Mutating a minibinder against LRR-7030

The target was LRR-7030 from the gambiae species complex.

Target sequence: MATVSFAYNRLKTVDFCQWEQVTNLTFISFLSNELTSVPNCINRLTNLTAVSFMSNQLNSVTMDAFADMDNLTSLYLSYNNIRSITVHEGRYPKQLQQLFLRGNKHKCDNHLFGQPFCSVDIDFKPSSRTSDWSRNENALKRQLSIIV

Starting binder: MIKEPPVLLKPHRDGNEYDVYLTPTYDKETKLYTYDMKIKKDGKIYRATITEEGEELPPLSAVKSIRQVFKAIKEL

Predicted complex (target, then binder):
């Protein structure tokens, strides 16, 4: 088991495309950097169970970046600028259980008793127009705890 | 907990030489090696912390992890 932290570096880019597969890395943190996008090839880190991007500058996230990360259960995206998350069928971390989204650029509507209701938009997209995405989408929604 | 003196490495990338300071710490109760990594270039400092399990001399995987962390920071 290994962990790596890049916390508090003001990093704008990180790249894992040359990462060798001989590591037991289970957790990596980018806490309090200036990332605007998910690092390239982070899904090469297939043993990760959790990743933190807390307090960065992400504005949109596609779960394709985490595809094939079959051990990933927790993704920390709190305190970014995220307005939307896209989930393409078959291109997401299939074991994901917790998605932390507090403090993002939530879309605010649906006022209740004069109070705004705000949420990050999670857009589930099928792999084809004829795909029966509803079964897989429902399975993911049952598995995933979205924490705001 | 055993704290060792910093080790200085001078890796090269794209014709540039970097100062990389590694401060290893071993915790016998948890059997974890922790490497505080400080990379210095042109007045900028980047920090990383690498923690790995080990029951013998510093684990061989730590060398690879240090190299991979250095390679992952493209702003260097």
């Amino acid at each position: 088991m290994a962990t790596v932290s890049f916390a508090y570096n003001r990093l704008k880019t990180v790249d894992f495309c040359q990462w060798e597969q001989v590591t037991n890395l289970t957790f990596i943190s980018f806490l309090s950097n200036e990332l605007t996008s998910v690092p390239n090839c982070i899904n090469r880190l297939t043993n990760l169970t959790a990743v933190s991007f807390m307090s960065n500058q992400l504005n949109s996230v596609t779960m394709d970046a985490f595809a094939d990360m079959d051990n990933l259960t927790s993704l920390y995206l709190s305190y970014n600028n995220i307005r939307s998350i896209t989930v393409h069928e078959g291109r997401y971390p299939k074991q994901l259980q917790q998605l932390f989204l507090r403090g993002n650029k939530h879309k605010c509507d649906n006022h209740l008793f004069g109070q705004p209701f705000c949420s990050v938009d999670i857009d589930f997209k099928p792999s084809s127009r004829t795909s029966d995405w509803s079964r897989n989408e429902n399975a993911l929604k049952r598995q995933l705890s979205i924490i705001v | 907990m055993i704290k060792e003196p910093p080790v200085l490495l001078k890796p090269h990338r794209d014709g540039n030489e970097y100062d990389v300071y590694l401060t290893p710490t071993y915790d016998k109760e948890t059997k974890l090696y922790t490497y505080d990594m400080k990379i210095k270039k042109d007045g900028k400092i980047y920090r990383a912390t690498i923690t790995e399990e080990g029951e013998e001399l510093p684990p061989l995987s730590a060398v690879k992890s240090i190299r991979q962390v250095f390679k992952a920071i493209k702003e260097l």

Binding was never measured; every structure and outcome here is a computed prediction.

The binder with Glu75Gln was predicted to underperform the starting design, which remained the baseline. In a binder loop, Glu75 had rested against target Leu11 and Lys12 and hydrogen-bonded to the Lys12 backbone. Glutamine only grazed target Asp15, suggesting that a neutral amide could not replace the carboxylate, despite new polar contacts elsewhere with target Glu20.

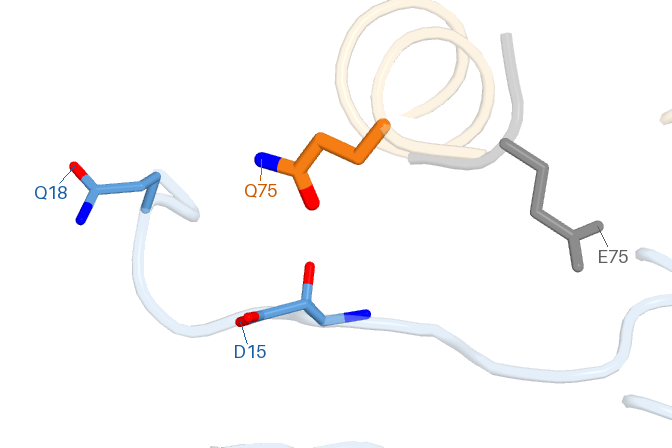
Glu75Gln near target Asp15 and Gln18, with the old binder overlaid on the new pose (old side chain gray, new orange, target blue). Throughout, dashed lines are the polar contacts of just the one model drawn; the description keeps to bonds found in a majority of the models.

When introduced into this binder, Glu75Gly impaired predicted binding. With no side chain, position 75 made no lasting contact, and neighboring Lys74 left target Asp15. Binder Leu76 reached target Leu11, but that apparently did not compensate.

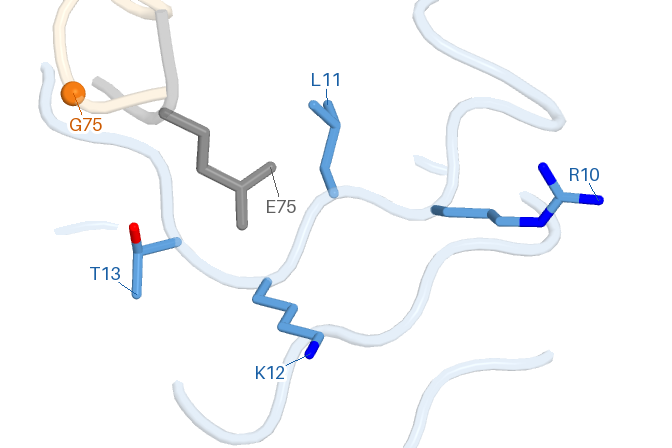
Glu75Gly with target Arg10, Leu11, Lys12 and Thr13.

As for Glu52Pro, the binder ended up binding far worse in the model. Glu52 had touched target Ala2 from the binder strand that paired with the target's N-terminal strand. No reliable pose emerged, but proline lacks a backbone NH and restricts the chain, so it may have distorted that pairing.

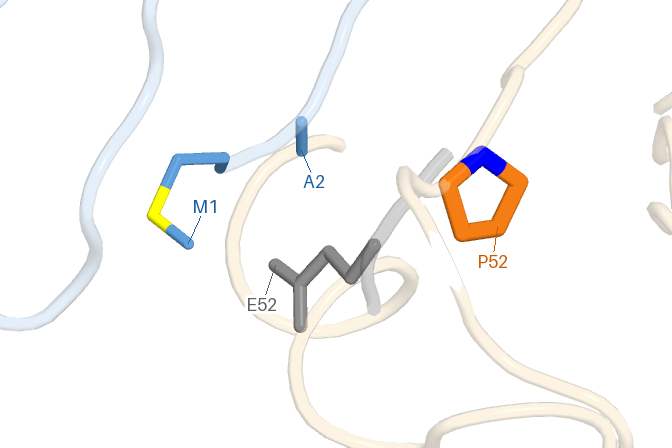
Glu52Pro with target Met1 and Ala2.

Due to Val69Leu, the modelled interaction was undermined. In the binder helix, leucine kept valine's contacts with target Val4 and Phe6 and added Trp19, while binder Glu75 lost target Leu11. The larger side chain may have shifted the nearby loop.

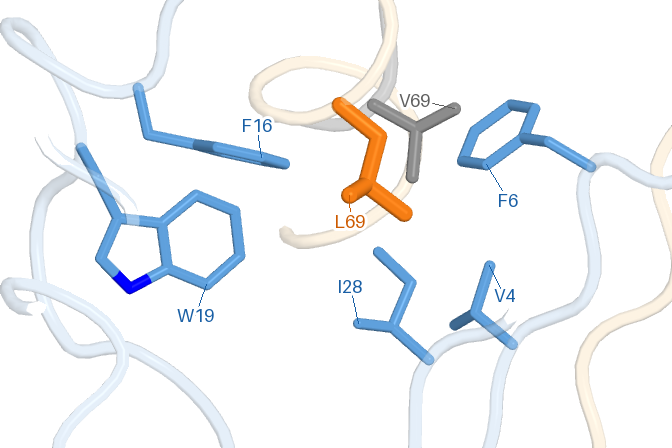
Val69Leu among target Val4, Phe6, Phe16, Trp19 and Ile28.

If Glu75Ser was introduced, binding was expected to weaken. Serine kept none of glutamate's contacts with target Leu11 and Lys12. Its hydroxyl can form hydrogen bonds, but it probably lacked the reach or charge for this site.

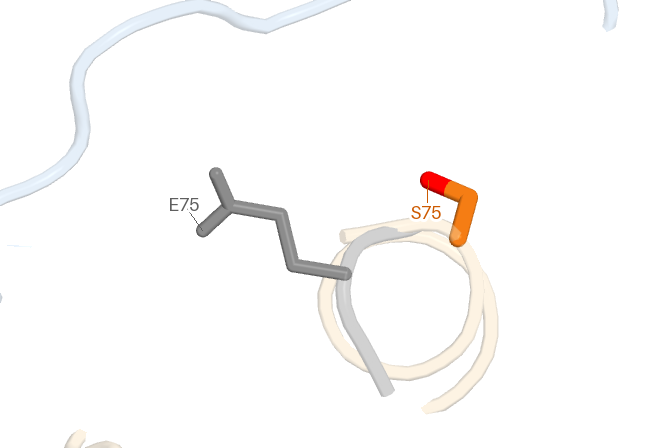
Glu75Ser, with the old binder overlaid on the new pose.

The model suggested that Glu75Lys left affinity lower than before. Lysine merely brushed target Thr13, and the bond to the target's Lys12 backbone was gone. Length alone seemed insufficient, perhaps because lysine cannot accept hydrogen bonds as a carboxylate does.

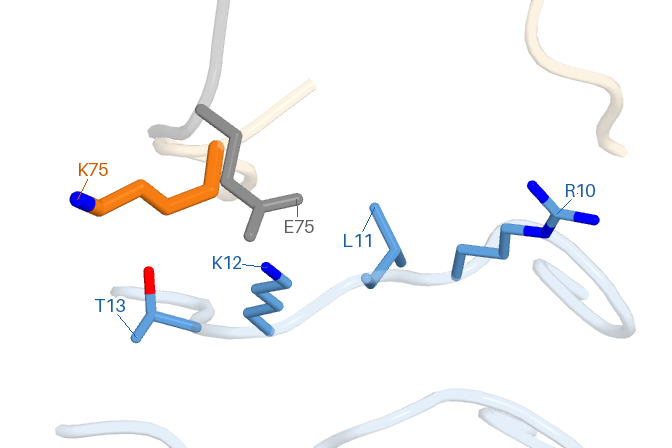
Glu75Lys with target Arg10, Leu11, Lys12 and Thr13.

The binder with Lys74Asp fell far below the baseline in predicted binding. Lys74, in the binder loop, had lain against target Asp15. The mutant could not be placed reliably, so repulsion between the two aspartates was a plausible explanation only.

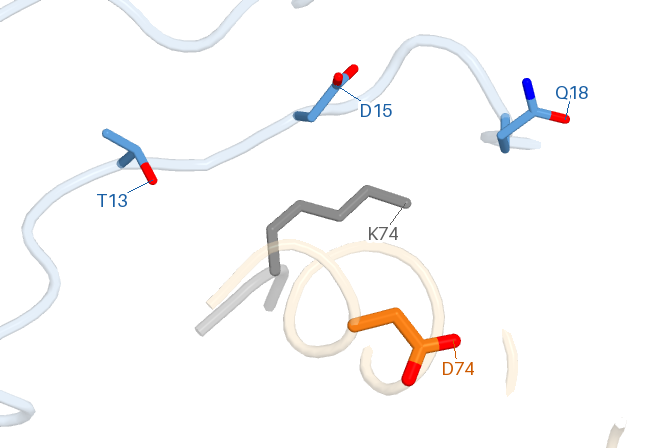
Lys74Asp with target Thr13, Asp15 and Gln18.

Introduced at the next step, Ser65His improved predicted binding. Serine in the binder helix had scarcely reached target Thr23, whereas histidine hydrogen-bonded to it, and binder Ala72 gained contact with target Trp19. The longer polar side chain apparently bridged a gap. Ser65His entered the baseline.

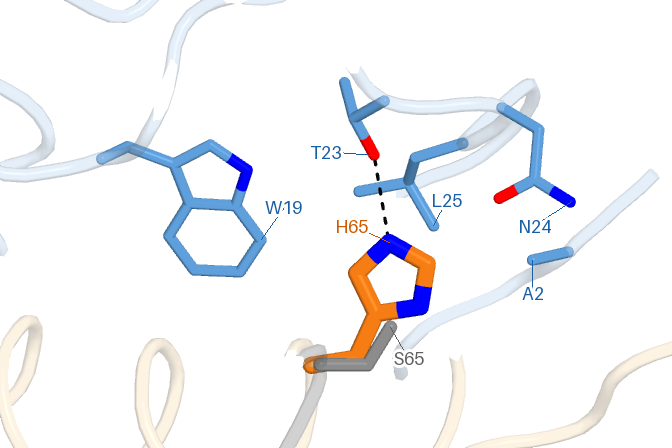
Ser65His with target Ala2, Trp19, Thr23, Asn24 and Leu25.

With Gln68Leu, the binder ended up with far worse computed binding. From the helix, Gln68 had lain against target Trp19 and Glu20 and hydrogen-bonded to the Glu20 backbone. Leucine held no stable contact and the binder adopted a different pose, suggesting that the amide had helped anchor the helix.

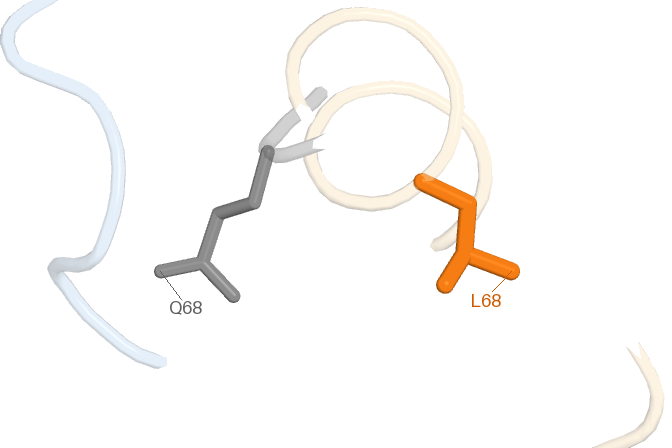
Gln68Leu, with the old binder overlaid on the new pose.

Thr51Ile left the predicted interaction essentially undisturbed and was not kept. This strand position bonded to target Thr3 backbone to backbone, which isoleucine did too, probably explaining the tolerance. Elsewhere, binder Ser61 gained a hydrogen bond to target Asn24, and binder Lys74 lost target Thr13.

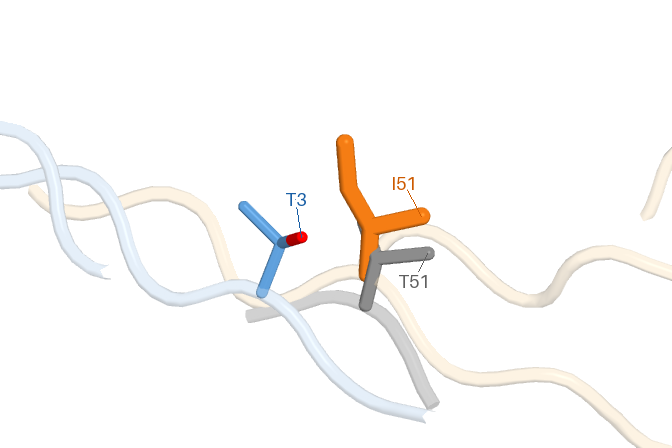
Thr51Ile with target Thr3.

If Gln68Asn was introduced, binding was expected to improve. Asparagine preserved the contacts with target Trp19 and Glu20, including the backbone hydrogen bond. Binder Lys64 now met target Val22, binder His65 met target Ala2, and binder Glu53 added a bond to the target's Met1 backbone. The shorter amide may have let the helix settle closer. The baseline became Ser65His + Gln68Asn.

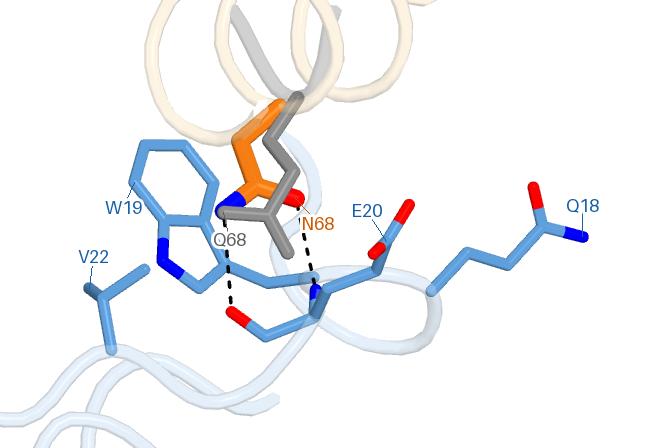
Gln68Asn with target Gln18, Trp19, Glu20 and Val22.

The model suggested that Ala72Ile left affinity about where it was. In the helix, isoleucine added target Phe6 and Val14 to alanine's contacts with Phe16 and Trp19, but lost the backbone bond with target Asp15. Binder Lys74 and Glu75 also lost contacts. The extra burial seemed to be offset by a looser loop, and alanine stayed.

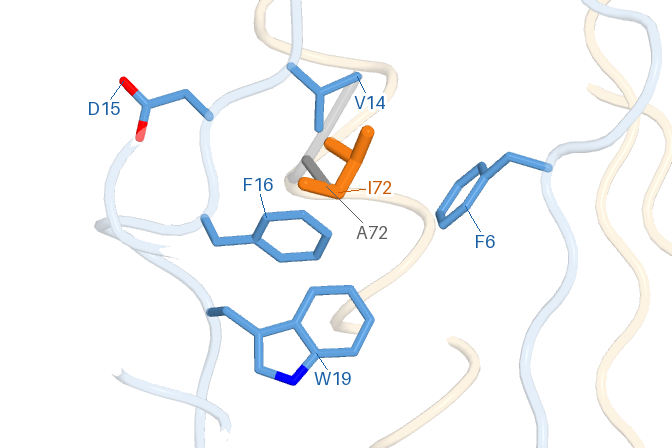
Ala72Ile with target Phe6, Val14, Asp15, Phe16 and Trp19.

The binder with Ala48Val was predicted to outbind the baseline. Alanine had only skimmed target Ser5 and Phe6; valine sat against Phe6, and binder Tyr46 gained target Asn9. Valine favors strands and probably filled space beside the aromatic ring. The mutation was carried forward.

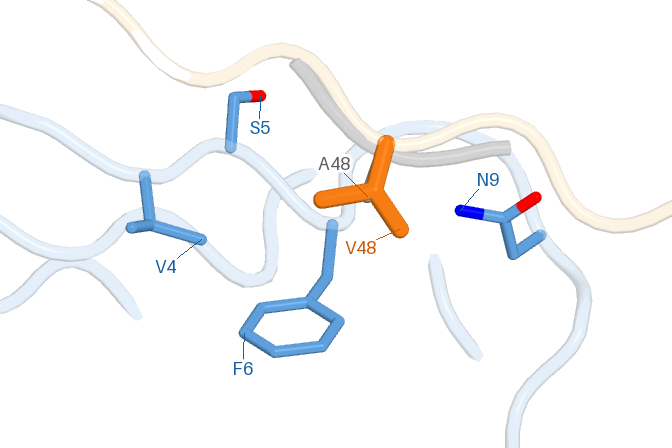
Ala48Val with target Val4, Ser5, Phe6 and Asn9.

Placed in this new baseline, Glu75Phe impaired modelled binding. Glutamate had been touching target Leu11 and Lys12 and bonding to the backbones of Lys12 and Thr13. Phenylalanine could not form those bonds and found no steady partner, so hydrophobic bulk appeared to be no substitute.

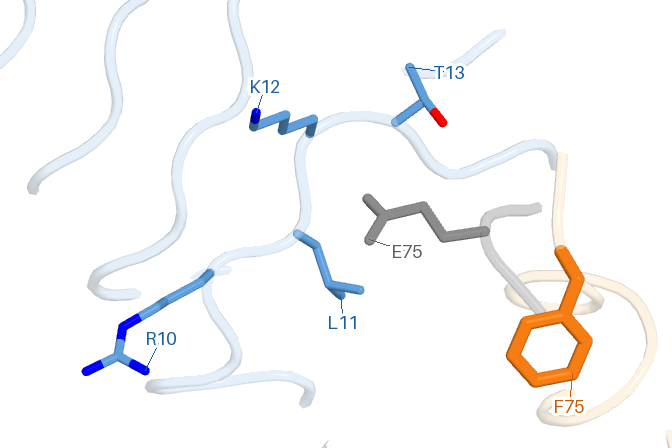
Glu75Phe with target Arg10, Leu11, Lys12 and Thr13.

As for Glu52His, the binder ended up with weaker predicted binding. Histidine still touched target Ala2 but lacked the hydrogen bond that Glu52 by then made to target Asn24. Binder His65 also lost its hold on target Val22 and Asn24, suggesting that the glutamate supported a shared polar network.

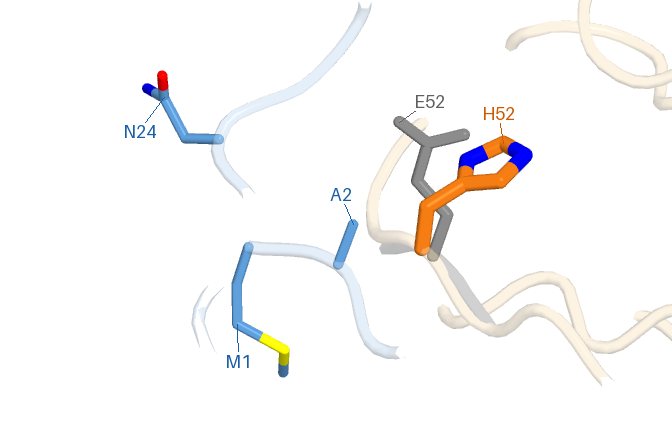
Glu52His with target Met1, Ala2 and Asn24.

Ala72Ile, repeated with Val48 present, left the computed interaction about as strong as before. Isoleucine again traded the backbone bond with target Asp15 for wider hydrophobic contact, while binder Ile73, Lys74 and Glu75 each lost a contact. It was not kept.

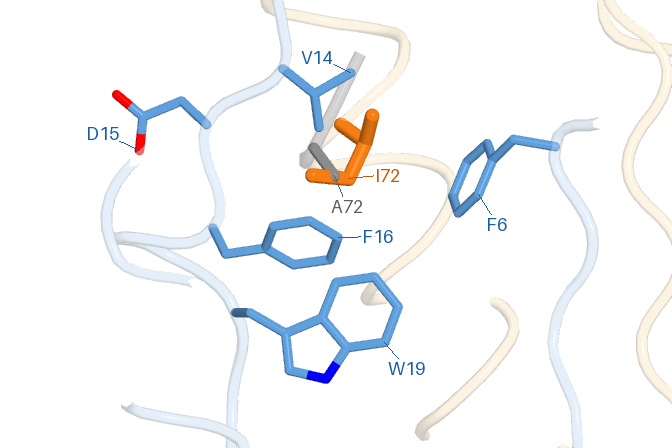
Ala72Ile among target Phe6, Val14, Asp15, Phe16 and Trp19.

If Ile73His was introduced, binding was expected to weaken sharply. Isoleucine in the binder loop had leaned on target Phe6, which histidine hardly touched. Binder Ala72 and Lys74 lost their contacts with target Asp15, and binder Glu75 left target Leu11 and came near the like-charged Asp15. Losing a hydrophobic anchor may have displaced the whole loop.

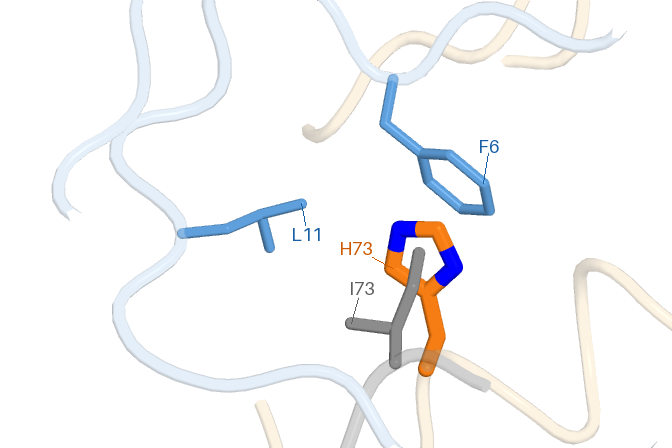
Ile73His with target Phe6 and Leu11.

The best design was Ala48Val + Ser65His + Gln68Asn, predicted to bind far better than the start, with a confidently modelled interface.

Final binder: MIKEPPVLLKPHRDGNEYDVYLTPTYDKETKLYTYDMKIKKDGKIYRVTITEEGEELPPLSAVKHIRNVFKAIKEL

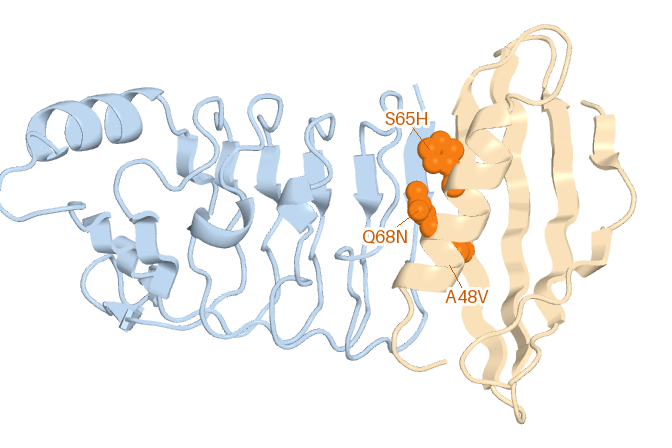
The final complex, with the target pale blue, the binder pale orange and the mutated side chains as orange spheres.

Overall, the predictions favored a binder whose residues 46 to 53 ran along the target's N-terminal segment, paired through the backbones of Thr49, Thr51 and Glu53. On that strand they favored valine at 48 against target Phe6 and glutamate at 52 near target Asn24, while 51 tolerated isoleucine. In the binder helix, they favored histidine at 65 and an amide at 68, preferably asparagine, to bond to the target's Glu20 backbone. More bulk hurt at 69 and brought no net gain at 72.

In the binder loop, the predictions favored hydrophobic Ile73 on target Phe6, positive Lys74 beside target Asp15, and Glu75 bonded to the target backbone at Lys12 and Thr13; every replacement tried at 75 did worse. The binder changes most to avoid, by predicted cost, were proline at 52, leucine at 68, histidine at 73 and aspartate at 74.